A proline in a loop of the target, an EthD domain-containing protein, lay among the aromatic side chains of an 83-residue minibinder. The site extended from this loop to an adjoining strand and a helix bearing an arginine. All structures and binding outcomes described here were computed, not measured.

Target sequence: MTATYTNLYPREAEFNGNYYVNTHMALAAELLGPSVLVSWELYRLPDDAPFSYEIAVTWASAEARQRALESDAGQTLARDVVNFSRMPPIVMLRRPLACGGP

Starting binder: MEISEAEAYQILYDILYPYVYELVRERRGDELDDDEIADEVDDVIEEALDELGPKIVVYVAQYEKIEGKLFLQGLAEKVLDKR

Structure prediction before any mutation:
Amino acid sequence: MTATYTNLYPREAEFNGNYYVNTHMALAAELLGPSVLVSWELYRLPDDAPFSYEIAVTWASAEARQRALESDAGQTLARDVVNFSRMPPIVMLRRPLACGGP
Amino acid sequence: MEISEAEAYQILYDILYPYVYELVRERRGDELDDDEIADEVDDVIEEALDELGPKIVVYVAQYEKIEGKLFLQGLAEKVLDKR
Repeated sequence: MTATYTNLYPREAEFNGNYYVNTHMALAAELLGPSVLVSWELYRLPDDAPFSYEIAVTWASAEARQRALESDAGQTLARDVVNFSRMPPIVMLRRPLACGGP
Repeated sequence: MEISEAEAYQILYDILYPYVYELVRERRGDELDDDEIADEVDDVIEEALDELGPKIVVYVAQYEKIEGKLFLQGLAEKVLDKR
């Protein structure tokens, strides 16, 4: 079962979206591959919010994410955060509770 | 709980020290003796934490997840790469 994590960058982090999209996530795709890192979505948050950006990152599973974080590839990616942010993100697993629609 | 800037600095220094020590030893162990390695480690950590500034140092020190630790390691590596 896939697992989606919310990543929030504080406004003070000075998040560099161009680097994130064009360099960081290209590296992630190269090092992890689609069987581990399924998808990601970058959102800009309102100017008056305490966080400036959110990234929803979907992994093949929570276990796959944990193995990636313990791997050389995942640690390389986590250490790359300094190249697009002055602060580490707040990271939270989304636990689905409900969905709806017409 | 609030922590002081000095407490935060020490927490991050202690988190970084073993990682930066191994990094300097791996990269420059053939060139530096033990005292020189320790001096380089101190310099790298001080430069990295000075780049963050005290506000971000306090923020990261209160952050108890692996993301904060790996972020610090990336910063120290970037500092060492520039030296």

That proline, target Pro88, touched binder Tyr59, Val60, Tyr63 and Phe71, while the arginine, target Arg79, met binder Tyr19, Leu70 and Gln73. Each mutant carried substitutions in the binder and was compared with the template, meaning the best design so far.

## Mutant 1: Tyr59 and Tyr63

Tyr59Leu/Tyr63Ile was predicted to bind more weakly than the starting design. Both tyrosines had packed against target Pro88, with Tyr59 hydrogen-bonding to its backbone and Tyr63 to that of Pro89. Leu59 kept only the Pro88 packing, Ile63 made no lasting contact, and neighboring binder residues rearranged their contacts around target Arg86 and Met87. Shorter aliphatic side chains probably could not replace rings tipped with hydroxyls, though the cost of each substitution was not separated.

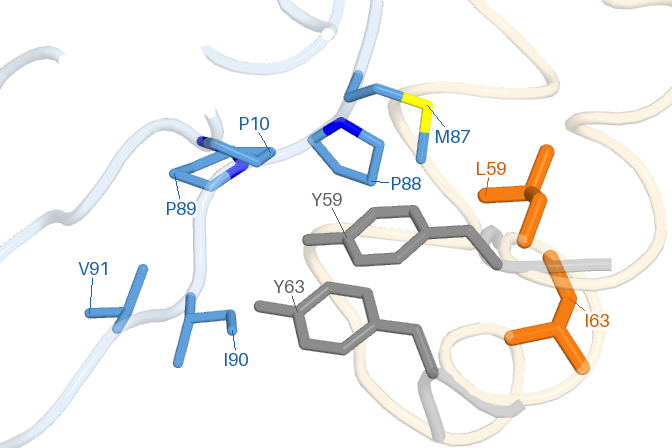
Tyr59Leu/Tyr63Ile near target Pro10, Met87, Pro88 and Pro89, with old side chains in gray, new ones in orange and target residues in blue. The close-ups each come from a single predicted structure, whose polar contacts are dashed; some don't hold up in repeat predictions, and the text doesn't count them.

## Mutant 2: Phe71

Phe71Tyr ranked worse. The ring still lay against target Val81, Val82, Arg86, Met87 and Pro88, and the tyrosine added hydrogen bonds to the target backbone from Ser85 to Met87. A hydroxyl must shed water to enter a pocket, and the new bonds may not have repaid that cost.

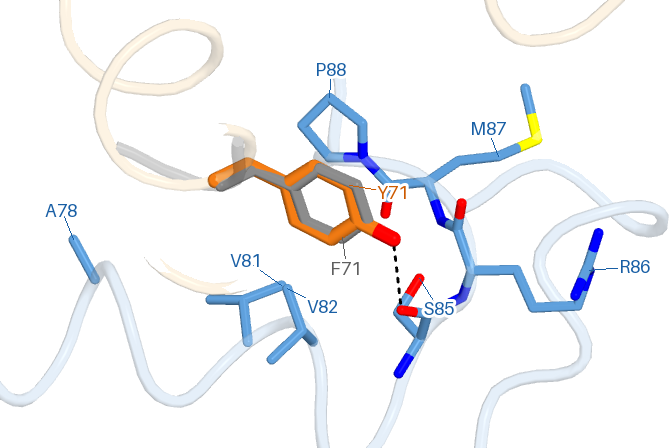
Phe71Tyr among target Val81, Val82 and Ser85 through Pro88.

## Mutant 3: Val60 and Leu75

Val60Ala/Leu75Phe was computed to be strongly unfavorable, and the binder could not be placed reliably. Val60 had rested on target Pro88, while Leu75 had grazed target Val82. Lost packing at the first position or crowding at the second could have been responsible.

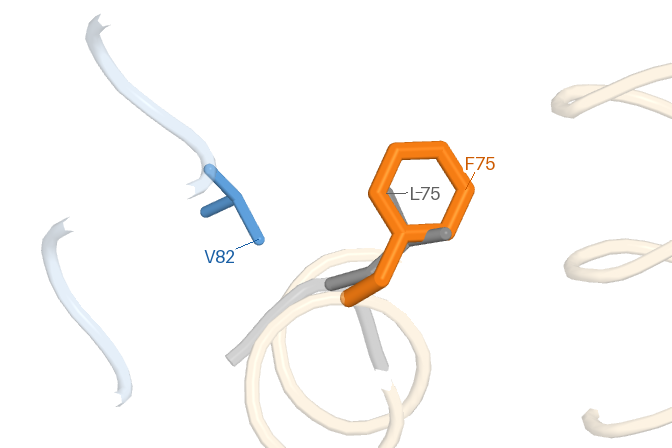
Leu75Phe beside target Val82.

## Mutant 4: Gln73

Gln73Asn was inferior by the score. Glutamine had both packed against target Arg79 and hydrogen-bonded to it, whereas asparagine, one methylene shorter, hardly reached it. Binder Glu77 gained a salt bridge to that arginine and Tyr19 lost contact with it. Reach seemed to matter at position 73.

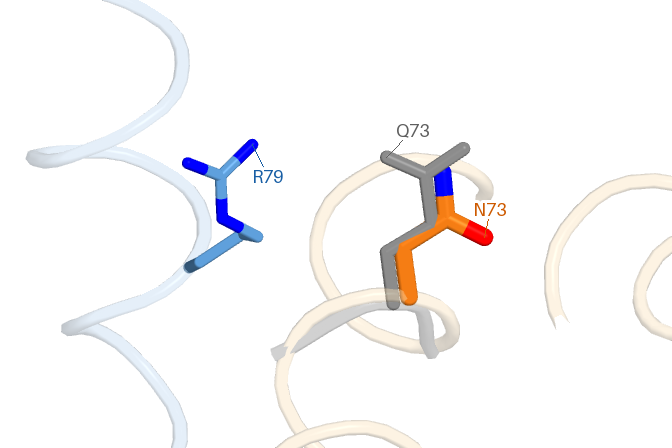
Gln73Asn beside target Arg79.

## Mutant 5: Gln73 and Gly74

Gln73Tyr/Gly74Asp ranked far worse and gave no trustworthy complex. It removed the glutamine bonded to target Arg79 and put a charged side chain where glycine had skimmed target Arg79 and Val82. There may have been too little room for aspartate, but the bulky tyrosine could also have interfered.

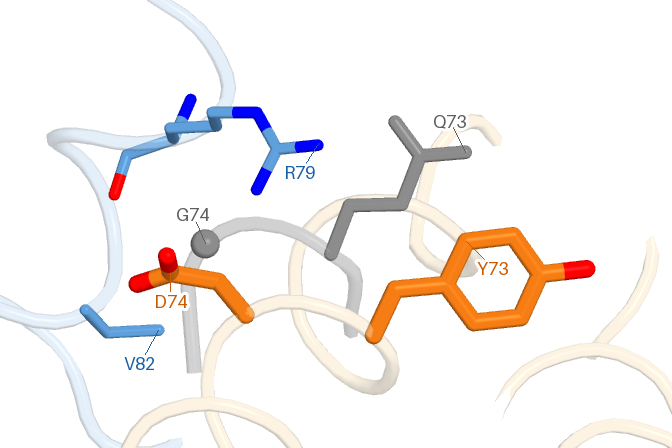
Gln73Tyr/Gly74Asp with target Arg79 and Val82.

## Mutant 6: Tyr19 and Gln73

Tyr19Phe/Gln73Glu was probably inferior by the score. Both new residues still packed against target Arg79, and Glu73 turned the glutamine's hydrogen bond into a salt bridge. Opposite charges should suit each other, so these contacts did not explain the apparent decline.

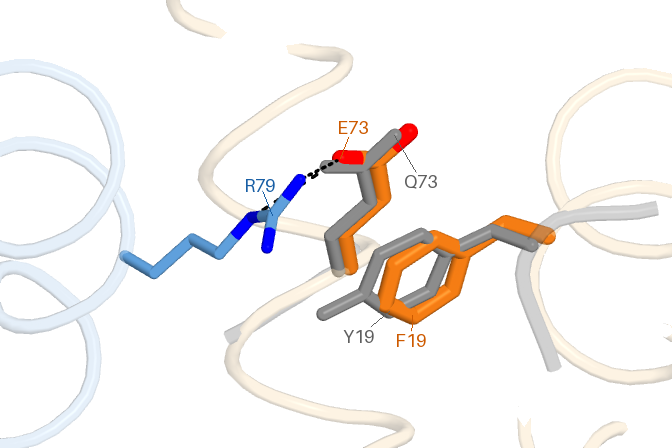
Tyr19Phe/Gln73Glu around target Arg79.

## Mutant 7: Glu51

Glu51Asp was expected to reduce affinity. The residue's backbone hydrogen bond to target Arg86 survived, but binder Tyr19 lost its packing with target Arg79, as did binder Glu67 with target Val91. Aspartate favors helices less than glutamate does, so it may have unsettled the binder's second helix.

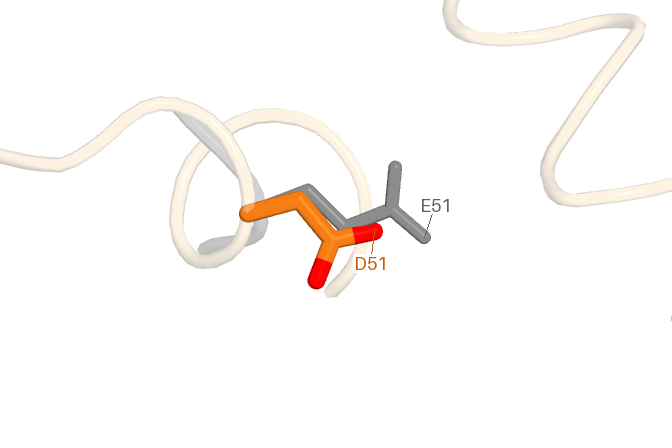
Glu51Asp, with no target residue near enough to be drawn.

## Mutant 8: Tyr19 and Lys78

Weaker binding was predicted for Tyr19Trp/Lys78Glu. Tryptophan maintained the packing against target Arg79. Lys78 had hydrogen-bonded to target Asn83, whereas Glu78 only brushed that residue and its neighbor Val82. The missing bond was a plausible cause, although the larger ring could not be excluded.

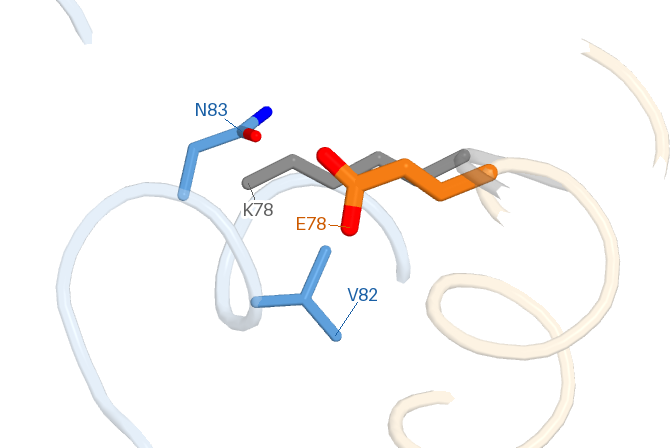
Lys78Glu near target Val82 and Asn83.

## Mutant 9: Lys78

Lys78Pro was far inferior by the score. The template had a hydrogen bond from this position to target Asn83, but the mutant had no dependable binding arrangement at all. Proline lacks the amide hydrogen that a helix uses, and it likely distorted the binder's fourth helix, which also carried Leu70 and Phe71.

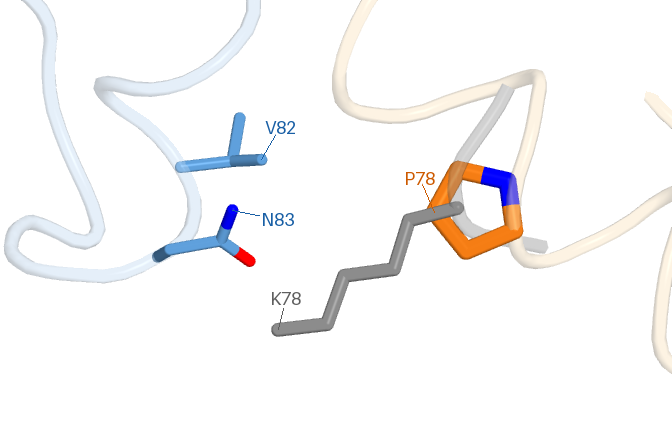
Lys78Pro near target Val82 and Asn83.

## Mutant 10: Glu67

Glu67Ala was computed to be unfavorable. Glutamate had formed a salt bridge with target Arg65 and leaned on Val91, while alanine made only glancing contact with target Pro88. A new salt bridge between binder Lys55 and target Glu12 apparently did not make up for the lost charge pairing and packing.

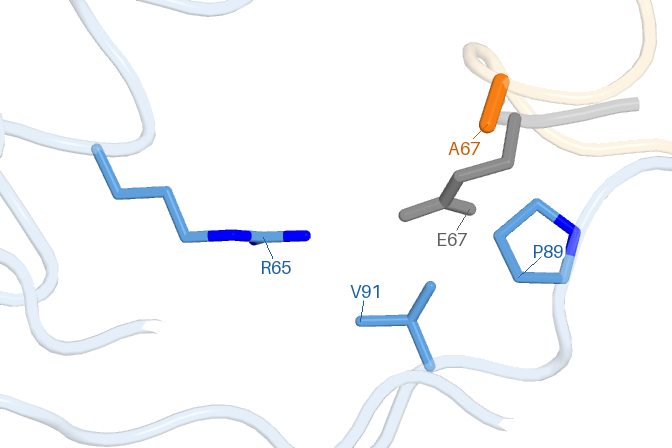
Glu67Ala with target Arg65, Pro89 and Val91.

## Mutant 11: Leu52 and Gln73

Leu52Asp/Gln73Glu was predicted to bind much more weakly, and its position on the target was uncertain. Leu52 had bonded to target Arg86 through its backbone, and Gln73 to target Arg79. Because Glu73 had been accommodated in mutant 6, the likelier cause was Asp52, whose charge may have disrupted packing within the binder.

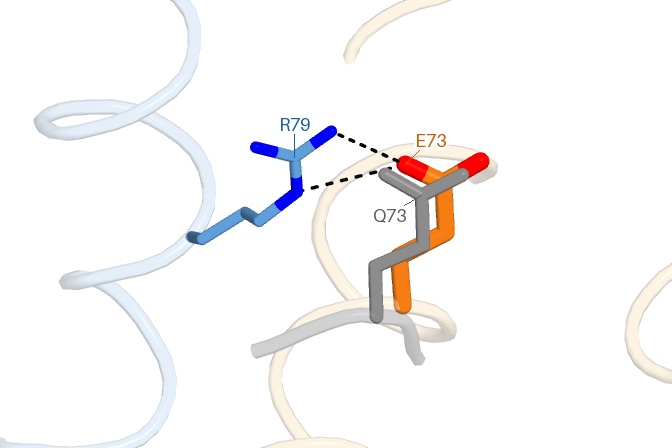
Gln73Glu beside target Arg79.

## Mutant 12: Glu64

Glu64Asp ranked better and replaced the starting design as the template. Neither residue touched the target consistently, so contacts offered no explanation. Aspartate often fits turns well and may have suited this binder loop, next to Tyr63.

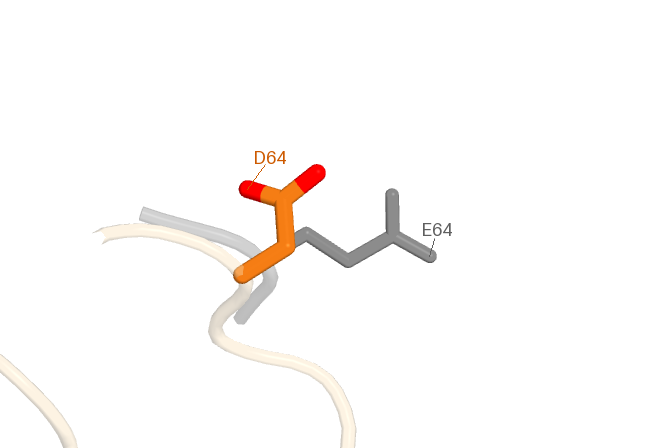
Glu64Asp, with no target residue within drawing range.

## Mutant 13: Tyr63 and Gln73

Reduced affinity was expected for Tyr63Glu/Gln73Glu. In the new template, Tyr63 had packed against target Pro88 and Pro89 and hydrogen-bonded to the Pro89 backbone. Glu63 kept none of this, while Glu73 again paired with target Arg79. As in mutant 1, the result suggested that the tyrosine mattered, without isolating it.

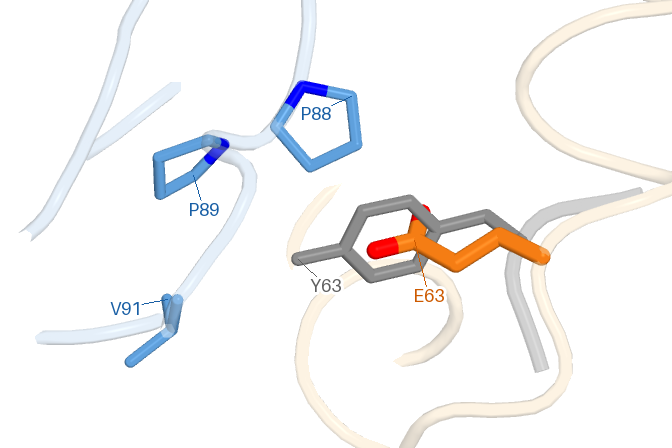
Tyr63Glu near target Pro88, Pro89 and Val91.

## Mutant 14: Leu75

Leu75Tyr ranked far worse, yielding no credible complex. Leucine had packed against target Val82 in the template. Together with the phenylalanine in mutant 3, this suggested that an aromatic ring fitted poorly here, either against the target or within the binder.

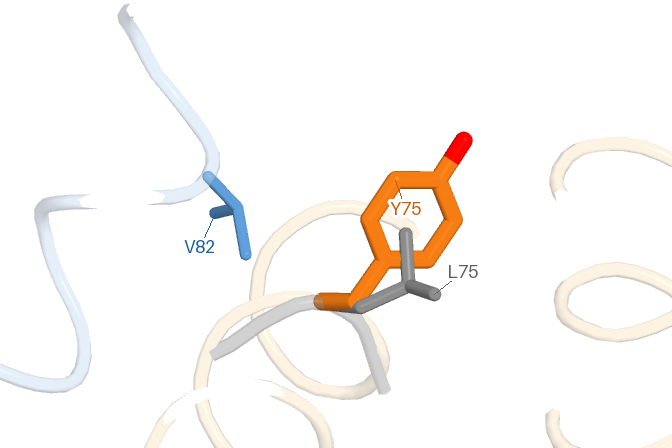
Leu75Tyr beside target Val82.

## Mutant 15: Val20

Val20Ala was superior by the score and joined Glu64Asp in the template. This position in the binder's first helix had no persistent target contact before or after. The interface did not account for the gain, though a smaller side chain might have eased packing between the binder's helices.

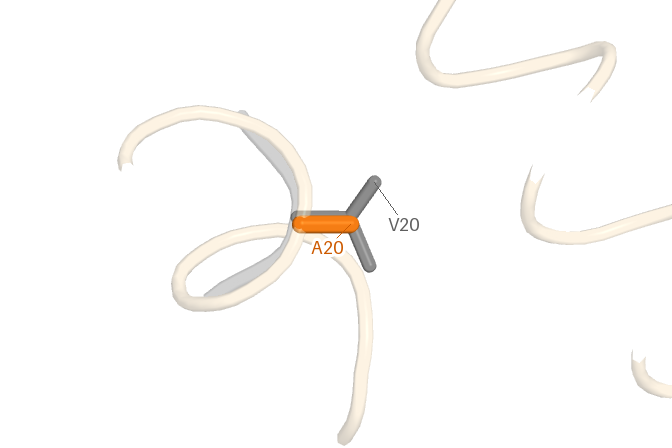
Val20Ala, with no target residue close enough to appear.

## Mutant 16: Gln73 and Val79

Gln73Glu/Val79Ile was predicted to bind more tightly, and both substitutions were kept. Glu73 preserved the packing against target Arg79 and replaced the hydrogen bond with a salt bridge. Binder residue 79 made no sustained target contact as either valine or isoleucine. The salt bridge may have helped, but it had also formed in mutants 6 and 13, and neither substitution was tested alone.

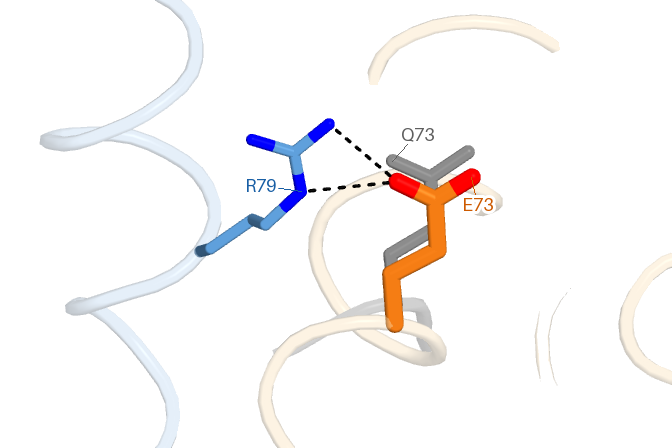
Gln73Glu with target Arg79.

## The resulting design

The best design, Val20Ala/Glu64Asp/Gln73Glu/Val79Ile, ranked far better than the start, and its interface was predicted with confidence.

Final binder: MEISEAEAYQILYDILYPYAYELVRERRGDELDDDEIADEVDDVIEEALDELGPKIVVYVAQYDKIEGKLFLEGLAEKILDKR

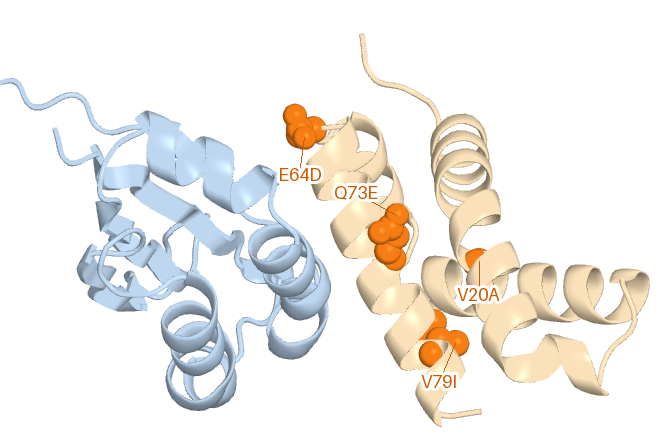
The final complex, with the target in pale blue, the binder in pale orange and the side chains changed from the start as orange spheres.

## What the target wanted

Along the target loop around Pro88, the predictions favored aromatic binder residues: tyrosines at 59 and 63, which combined packing with hydrogen bonds to the target backbone, and phenylalanine at 71. Against the target helix, they favored leucine at 75 and a side chain at 73 long enough to engage target Arg79, either glutamine or, alongside binder Ile79, glutamate. Binder Ile56 and Leu70 supplied further hydrophobic packing and Lys55 paired with target Glu12, though none was varied. The backbones of binder Glu51 and Leu52 held target Arg86. Keeping binder Glu67 and Lys78 was also favored when tested, although their starting contacts were absent from the final interface.

The predictions argued against a hydroxyl at binder position 71, shorter side chains at 51 or 73, an aromatic ring at 75 and proline at 78. Aspartate at 52 or 74 was suspect too, on the evidence of paired substitutions. Extra polar contacts did not guarantee a better rank, and the gains traceable to single substitutions, Glu64Asp and Val20Ala, came from small changes at positions without stable target contact.